Scientist: The target is thymidylate kinase from Pseudomonadota: MNAQFITLDGIDGAGKTTQLNVIRDWFAAQQLPVLFTREPGGTPLGEQLRNILLTPSSQVSLHTEALMMFAARRQHLEDVILPALASGTHVVSDRFTDATFAYQGGGRGLAYDKIQQLEQWVQDDLRPNLTFILDVPLEVSVARIEGSRQKDRFEQEDPAFFARVREAYLQRAQHAPERYAVINSNREKPEVKADIEAVLNRLFNR

The starting nanobody, numbered sequentially along its chain, is: QVQLQESGGGLVQAGGSLRLSCAASGSISSASTMGWYRQAPGKQREFVAISAGLVENYAGSVKGRFTISRDNAKNTVYLQMNSLEPEDTAVYYCNVARRTEAYWGQGTQVTVSA

The predicted pose of the binder on its target:
Amino acid sequence: MNAQFITLDGIDGAGKTTQLNVIRDWFAAQQLPVLFTREPGGTPLGEQLRNILLTPSSQVSLHTEALMMFAARRQHLEDVILPALASGTHVVSDRFTDATFAYQGGGRGLAYDKIQQLEQWVQDDLRPNLTFILDVPLEVSVARIEGSRQKDRFEQEDPAFFARVREAYLQRAQHAPERYAVINSNREKPEVKADIEAVLNRLFNR
Amino acid sequence: QVQLQESGGGLVQAGGSLRLSCAASGSISSASTMGWYRQAPGKQREFVAISAGLVENYAGSVKGRFTISRDNAKNTVYLQMNSLEPEDTAVYYCNVARRTEAYWGQGTQVTVSA
């Protein structure tokens, strides 16, 4: 089996940190080589761009925001993702291009064909083998964000923004159901864990 | 093309330390990942450590005891191995990779005696 590129996505407050730990534990139990990374980030340039993009006081136009996401993504592909896959190492990324379609596209109104053009230019034919979409009702997401320490630039958006982002994720999953696993994260931790492990077991023939 | 040569293996008592080195024939500053793997006799090669960009990971059995690093000026990749145990006995291979290609060393033997 070739090295797998797996991504984890969902609206803010959907519980990504908890489920990343489930995935980490699954890979450790299988004794499989894996790197866990994040976007924007994973490289010195990407972490600098992440700081700018998440800082509430940053003044970034919508097109510039998308370009910065893809700049970070290109560096990340070159330095981390593609070489790890070439070495036979699986990659799990906390967010990837689906997040750009959801947040910059669905949430902020950037035309999807613009994002598709950037995706093709930056990634060529590279796509995740599997994307987990963590889904929760909007009110659960909002409540979890309000319980956070300091909100980042995206977490400060209103509920209508997060509703559009959630819908964009679900529409993407509906249009390519073979690549996405939509996980209802508004359930008890063992139930969510079992679903994630079942998806991983199927992908790796376990 | 990059050729890799491991060194620093040997015999050590349990609880001891070793530092493996992996010299590259070409600059490793263009290599985007570096990794260490090991193989005990009759077993499959298993993952030990990997580093790429700002991220790294370790096999659970070595986490907290082993550290991967790189010195680009010396074209060398390292594995610092502390608190060695008999189950760490294996041939250790270094690996570096770029976007589409991966390179392997020939291996160095590490033997940990009780």

Colleague: All structures and binding effects here are computed estimates that experiments would have to confirm.

Scientist: The first round changes the binder's CDR3: Arg98 to Leu and Arg99 to Lys. Arg98 grazes target Leu82, Pro83 and Ala86. Arg99 rests on target Leu82 and forms a salt bridge with Asp124, though near the like-charged Arg74. What outcome is expected?

Colleague: Probably diminished binding. Leu98 and Lys99 only brush the target, and the salt bridge disappears. Lysine keeps the charge but may lack the reach.

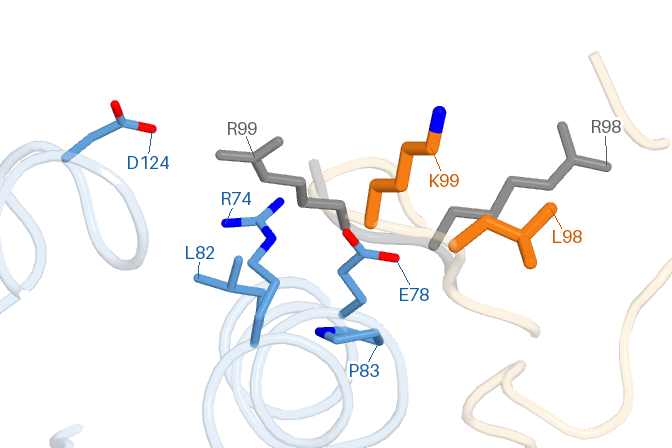
Arg98 to Leu and Arg99 to Lys near target Arg74, Leu82 and Asp124, with old side chains gray, new ones orange and target residues blue. The close-ups each come from a single predicted structure, whose polar contacts are dashed; the text counts only contacts that most of the models share.

Scientist: Binder Ala97 sits against target Pro83 and Ser87, and binder Thr100 skims Ala86. Are Ala97 to His and Thr100 to Arg expected to increase affinity?

Colleague: No, a large decrease is expected, with no reliable placement of the binder. Histidine may be too bulky against that helix, though the arginine could also be responsible.

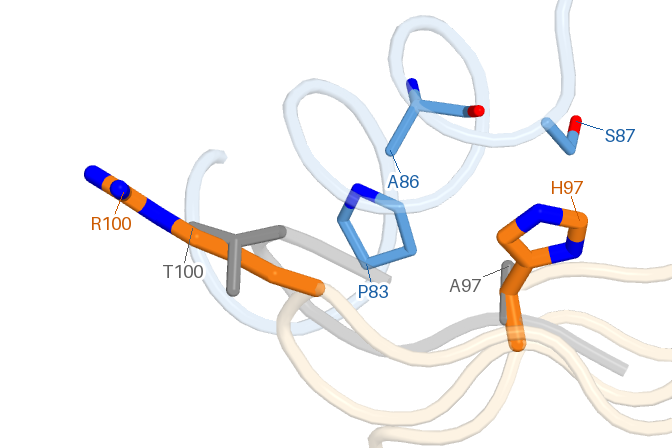
Ala97 to His and Thr100 to Arg, with target Pro83, Ala86 and Ser87.

Scientist: In CDR2, Gly53 lightly meets target Gly42, Asp79 and Val80, while binder Val55 lies on target Leu35 and Thr37. I'm considering ordering Gly53 to Ser with Val55 to Leu. Better or worse?

Colleague: Better, by prediction, so this becomes the running best. Ser53 hydrogen-bonds to the target's Gly42 backbone and contacts Thr43, while Leu55 reaches Thr37 and Val80. Binder Leu54 loses its own backbone bond to Gly42, but the added hydroxyl and longer hydrophobic side chain may together outweigh that.

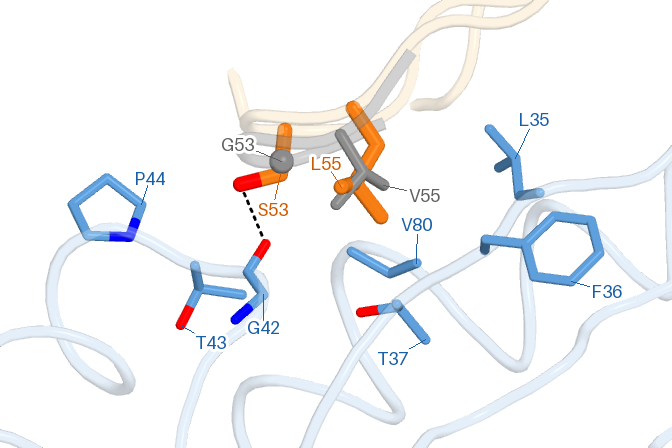
Gly53 to Ser and Val55 to Leu, with target Thr37, Gly42, Thr43 and Val80.

Scientist: True or false: Ser53 to His with Ala97 to Val would boost affinity. They replace the serine bonded to target Gly42 and the alanine against target Pro83 and Ser87.

Colleague: False; predicted affinity falls sharply, and no dependable complex emerges. Both substitutions enlarge small residues already touching the target, so either could cause crowding.

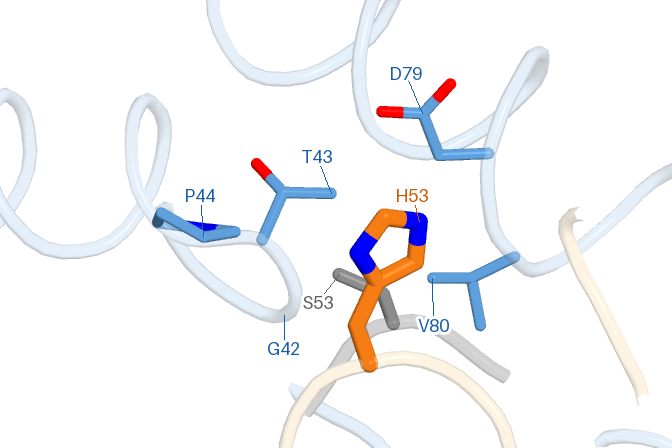
Ser53 to His, with target Gly42, Thr43 and Asp79.

Scientist: Ala31 in CDR1 grazes target Glu78, Asp79 and Pro83. Binder Leu54 covers target Gly42, Thr43 and Pro44. Is the binder improved by Ala31 to Ser and Leu54 to Pro?

Colleague: It appears not; modelled binding is much worse. Ser31 gains a hydrogen bond to target Asp79, but Pro54 hardly reaches the target loop, and binder Ser53 loses its bond. Proline's rigid ring may distort CDR2.

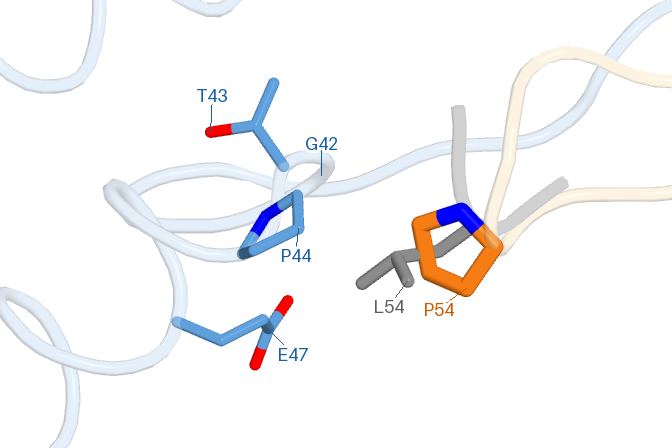
Leu54 to Pro, with target Gly42, Thr43 and Pro44.

Scientist: Do Ser53 to Thr and Glu56 to His undermine the running best? The serine bonds to target Gly42, and the glutamate just brushes target Leu35.

Colleague: No, the variant keeps pace in the predictions, though it isn't carried forward. Thr53 retains the bond and adds contact with target Asp79 and Val80, while binder Leu54 slips off Gly42. His56 remains peripheral. Keeping a hydroxyl on a small side chain probably explains the tolerance.

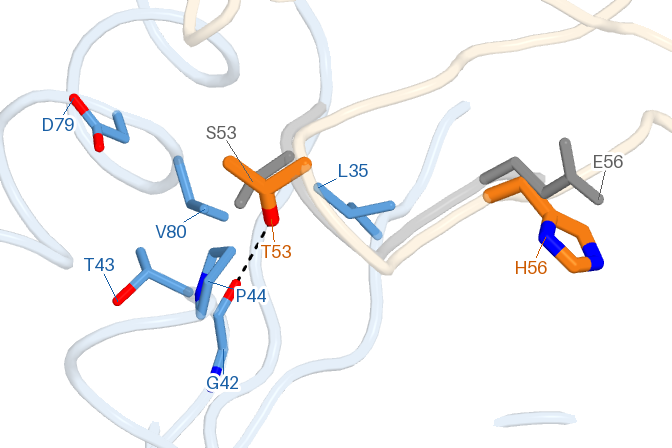
Ser53 to Thr and Glu56 to His, with target Leu35, Gly42, Asp79 and Val80.

Scientist: What is expected of Leu54 to Ile with Leu55 to Phe? The first leucine lies along target Gly42 to Pro44, the second on target Thr37 and Val80.

Colleague: Probably weaker binding. Ile54 trades target Thr43 for Glu47, and Phe55 trades Val80 for Gly42. The aromatic ring may fit less well than leucine, and a new salt bridge from binder Arg99 to target Glu78 doesn't rescue the variant.

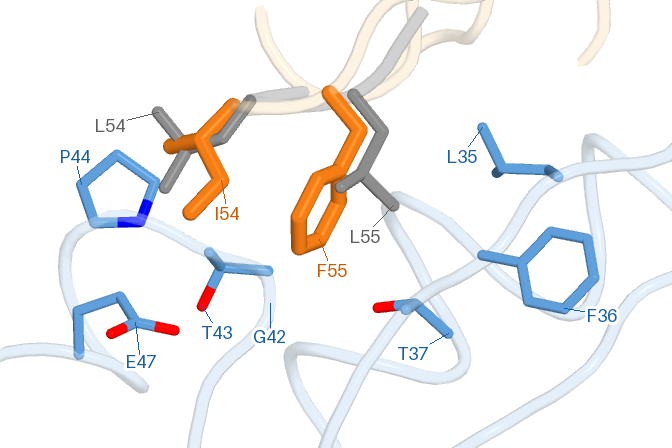
Leu54 to Ile and Leu55 to Phe, with target Thr37, Gly42, Thr43 and Glu47.

Scientist: Take those same leucines, on the target's Gly42 loop and its Thr37 and Val80. Should Leu54 to Asn and Leu55 to Gln increase affinity?

Colleague: No, a decrease is expected. Asn54 makes only glancing contact. Gln55 meets target Leu35 and bonds to the Gly42 backbone, but binder Ser53 loses its bond there. Polar amides seem poor replacements for this hydrophobic packing.

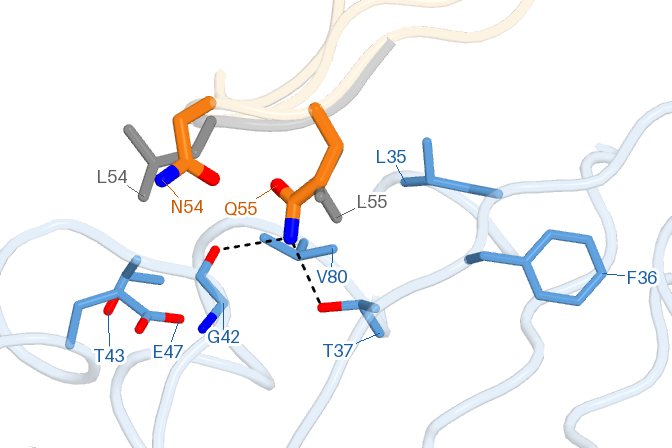
Leu54 to Asn and Leu55 to Gln, with target Leu35, Gly42 and Glu47.

Scientist: Binder Glu56 skims target Leu35, and binder Asn57 hydrogen-bonds to the target's Val34 backbone. If I order Glu56 to Thr with Asn57 to Glu, is it better or worse?

Colleague: Neither; predicted binding is about the same, so the running best stays. Thr56 has no lasting contact, while Glu57 forms a salt bridge with target Arg24 and leans on Leu35. Those gains may be offset by losing the Val34 bond and binder Leu55's contact with target Val80.

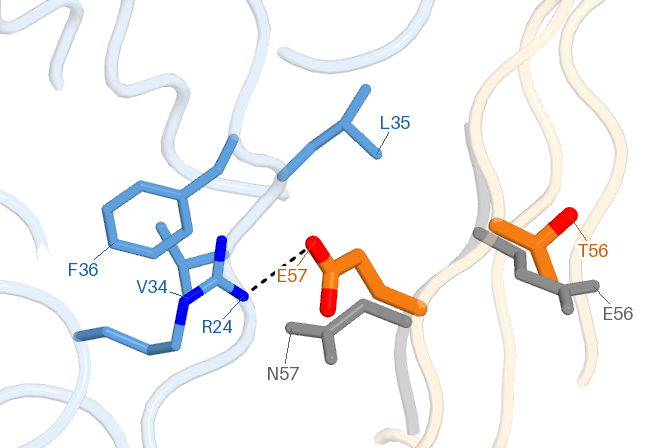
Glu56 to Thr and Asn57 to Glu, with target Arg24, Val34 and Leu35.

Scientist: Thr33 in CDR1 rests on target Pro83 and Ala84, and Asn95 in CDR3 grazes target Ser87. True or false: Thr33 to Asn with Asn95 to His would boost affinity.

Colleague: False; computed affinity drops steeply. His95 presses on target Ser87, but Asn33 loses Ala84, and the CDR2 leucines lose target Gly42 and Val80. Reshaping the contact with this helix may shift the whole binder.

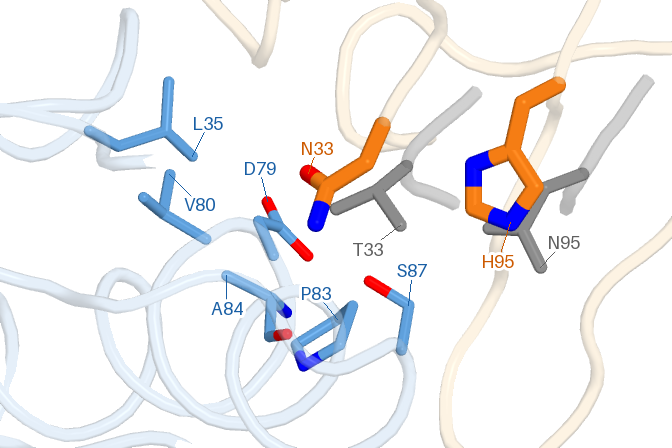
Thr33 to Asn and Asn95 to His, with target Pro83, Ala84 and Ser87.

Scientist: Is the binder improved by Ser53 to Arg and Glu101 to Leu? The serine touches target Gly42 and Thr43, while the CDR3 glutamate scarcely reaches target Ala86.

Colleague: It appears not; predicted binding worsens greatly, and the binder's position is uncertain. Arginine probably cannot fit the serine's space, although its effect isn't isolated.

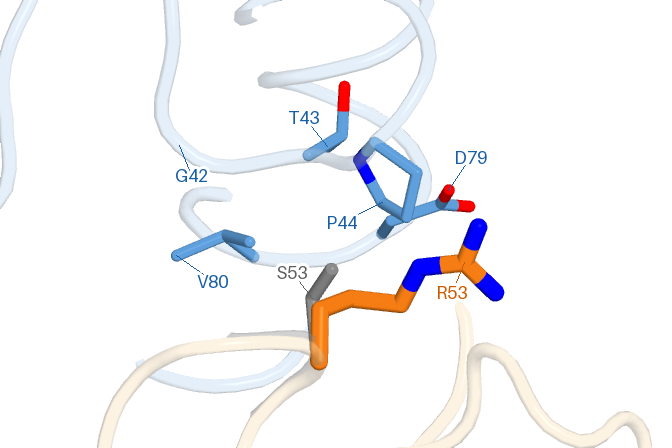
Ser53 to Arg, with target Gly42, Thr43 and Asp79.

Scientist: Ser30 in CDR1 brushes target Asp79, and binder Leu55 sits on target Thr37 and Val80. Do Ser30 to Arg and Leu55 to Pro undermine the running best?

Colleague: Yes, severely, according to the predictions, which give no trustworthy arrangement. Proline is shorter than leucine and constrains the backbone, making it the likelier cause.

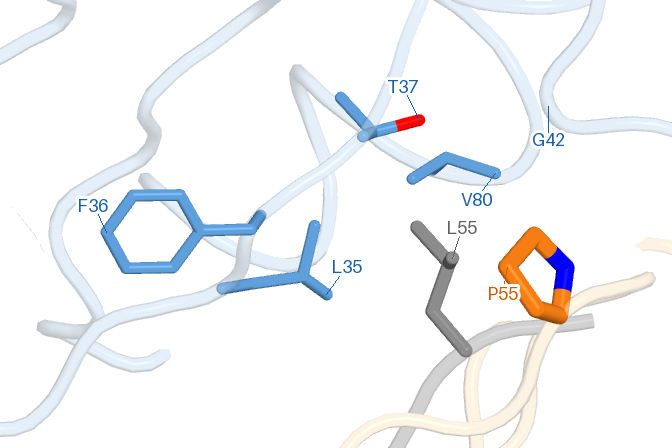
Leu55 to Pro, with target Thr37 and Val80.

Scientist: What outcome is expected for Ser30 to Ala with Ser53 to Asn? They replace a light touch on target Asp79 and the bond to target Gly42.

Colleague: Probably much weaker binding. Ala30 makes no steady contact. Asn53 still touches target Thr43 but lacks the bond, and the neighboring binder leucines lose target Gly42 and Val80. Polarity alone seems insufficient at 53 without the hydroxyl's geometry.

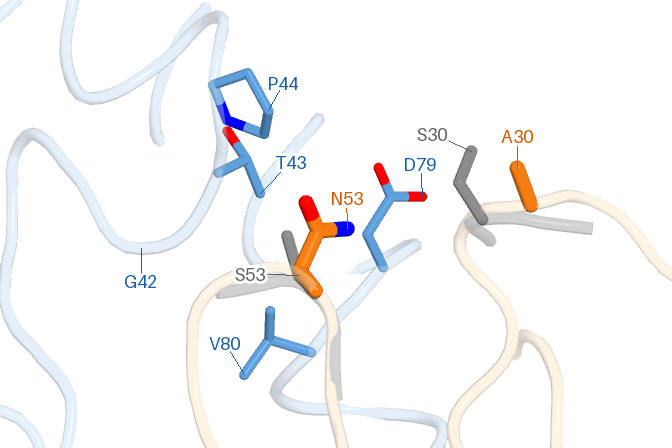
Ser30 to Ala and Ser53 to Asn, with target Gly42, Thr43 and Asp79.

Scientist: Are Ser53 to Phe and Asn95 to Tyr expected to raise affinity? The serine bonds to target Gly42, and the asparagine sits at the edge of target Ser87.

Colleague: No, a large decrease is expected. Phe53 spreads over target Thr43, Pro44, Asp79 and Val80, and Tyr95 meets Ser87. But the serine's bond is gone, and binder Leu54 loses its hold on the target loop. The ring at 53 may gain its contacts by displacing that neighbor.

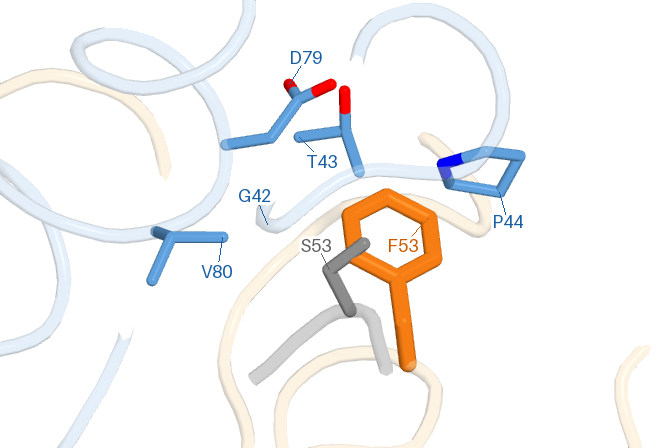
Ser53 to Phe, with target Thr43, Pro44, Asp79 and Val80.

Scientist: Suppose I order Ser53 to Gly with Leu55 to Arg, changing the residues on target Gly42 and Thr43 and on Thr37 and Val80. Better or worse?

Colleague: Far worse in the predictions, with no convincing bound position. The starting design tolerates glycine at 53, so I suspect the long, charged arginine in a partly hydrophobic site, compounded by the lost hydroxyl.

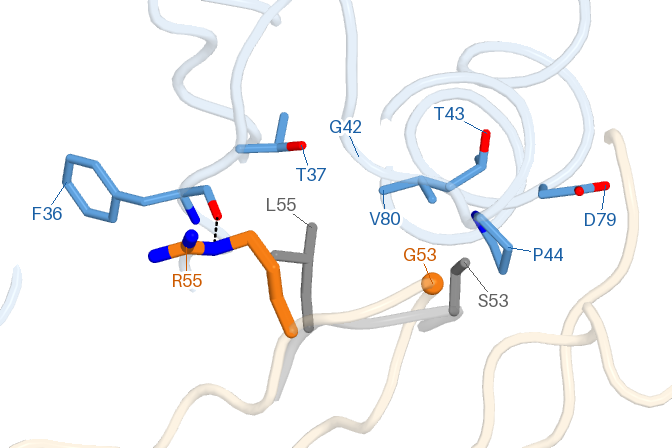
Ser53 to Gly and Leu55 to Arg, with target Thr37, Gly42 and Val80.

Scientist: Binder Thr33 contacts target Pro83 and Ala84, and binder Leu55 contacts target Thr37 and Val80. True or false: Thr33 to Asn with Leu55 to Phe would boost affinity.

Colleague: False; predicted affinity plunges, and there is no reliable complex to inspect. Each substitution appears in an earlier losing pair, so both may fit poorly.

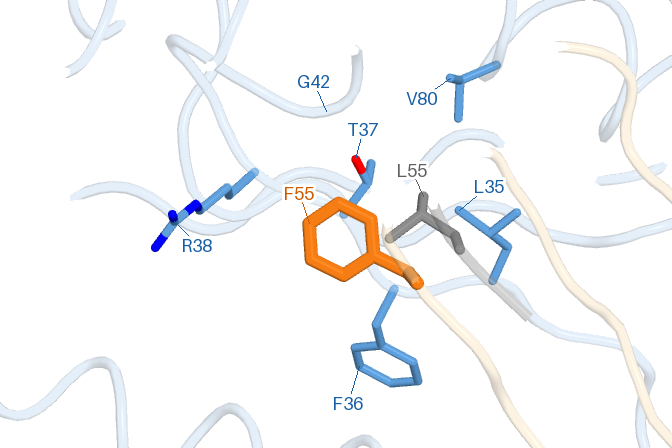
Leu55 to Phe, with target Leu35, Thr37 and Val80.

Scientist: Is the binder improved by Leu54 to Ile with Asn57 to Glu? The leucine covers target Gly42, Thr43 and Pro44, and the asparagine bonds to the target's Val34 backbone.

Colleague: It appears so; predicted binding improves, and this becomes the running best. Ile54 keeps the loop contacts and adds target Glu47. Glu57 pairs with target Arg24, rests on Leu35 and hydrogen-bonds to the Phe36 backbone. Binder Leu55 adds target Leu35 while keeping Val80, unlike in the earlier variants with either substitution. That may explain the difference, but neither can take sole credit.

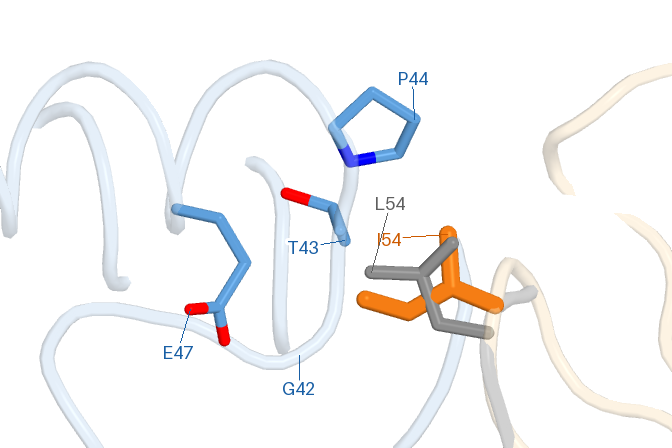
Leu54 to Ile, with target Gly42, Thr43, Pro44 and Glu47.

Scientist: Binder Ile50 now lies on target Ala84 and Thr89, and binder Leu55 on target Leu35, Thr37 and Val80. Do Ile50 to Ala and Leu55 to Met undermine the running best?

Colleague: Yes, predicted binding is far weaker. Ala50 falls out of steady contact, Met55 touches target Thr37 and Gly42 but loses Leu35 and Val80, and binder Ala97 leaves target Ser87. Removing branched hydrophobic side chains probably loosens the fit.

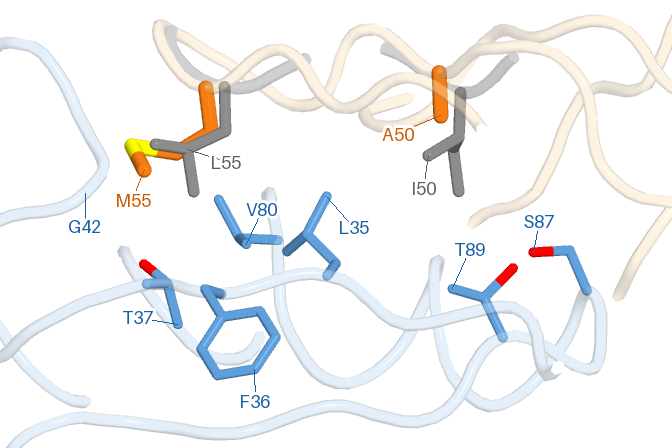
Ile50 to Ala and Leu55 to Met, with target Leu35, Thr37, Val80 and Thr89.

Scientist: Which design is best overall?

Colleague: The one combining Gly53 to Ser, Leu54 to Ile, Val55 to Leu and Asn57 to Glu. It is predicted to bind far better than the start, with a confidently modelled interface: QVQLQESGGGLVQAGGSLRLSCAASGSISSASTMGWYRQAPGKQREFVAISASILEEYAGSVKGRFTISRDNAKNTVYLQMNSLEPEDTAVYYCNVARRTEAYWGQGTQVTVSA

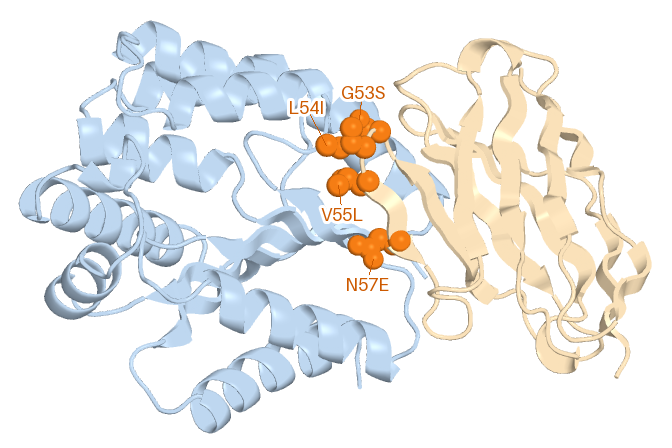
The whole final complex, with the target pale blue, the binder pale orange and side chains that differ from the start as orange spheres.

Scientist: What does this target want from a binder?

Colleague: The predictions favor a closely fitted CDR2. That means serine or threonine at 53, bonding to the target's Gly42 backbone, and branched hydrophobic residues around it: Ile50 on target Ala84 and Thr89, Ile54 along the Gly42 loop, and Leu55 across Leu35, Thr37 and Val80. Glutamate at 57 complements target Arg24 when paired with Ile54. They also favor keeping the binder's small Thr33 and Ala97 against the target's Pro83 helix, along with the CDR3 arginines.

Since substitutions come in pairs, individual blame is inferred. Still, the predictions argue against bulk at 53, 95 or 97, asparagine at 33 or 53, proline or polar amides at 54 and 55, and phenylalanine, methionine or arginine at 55. New contacts seem to help only when the neighboring residues stay well seated.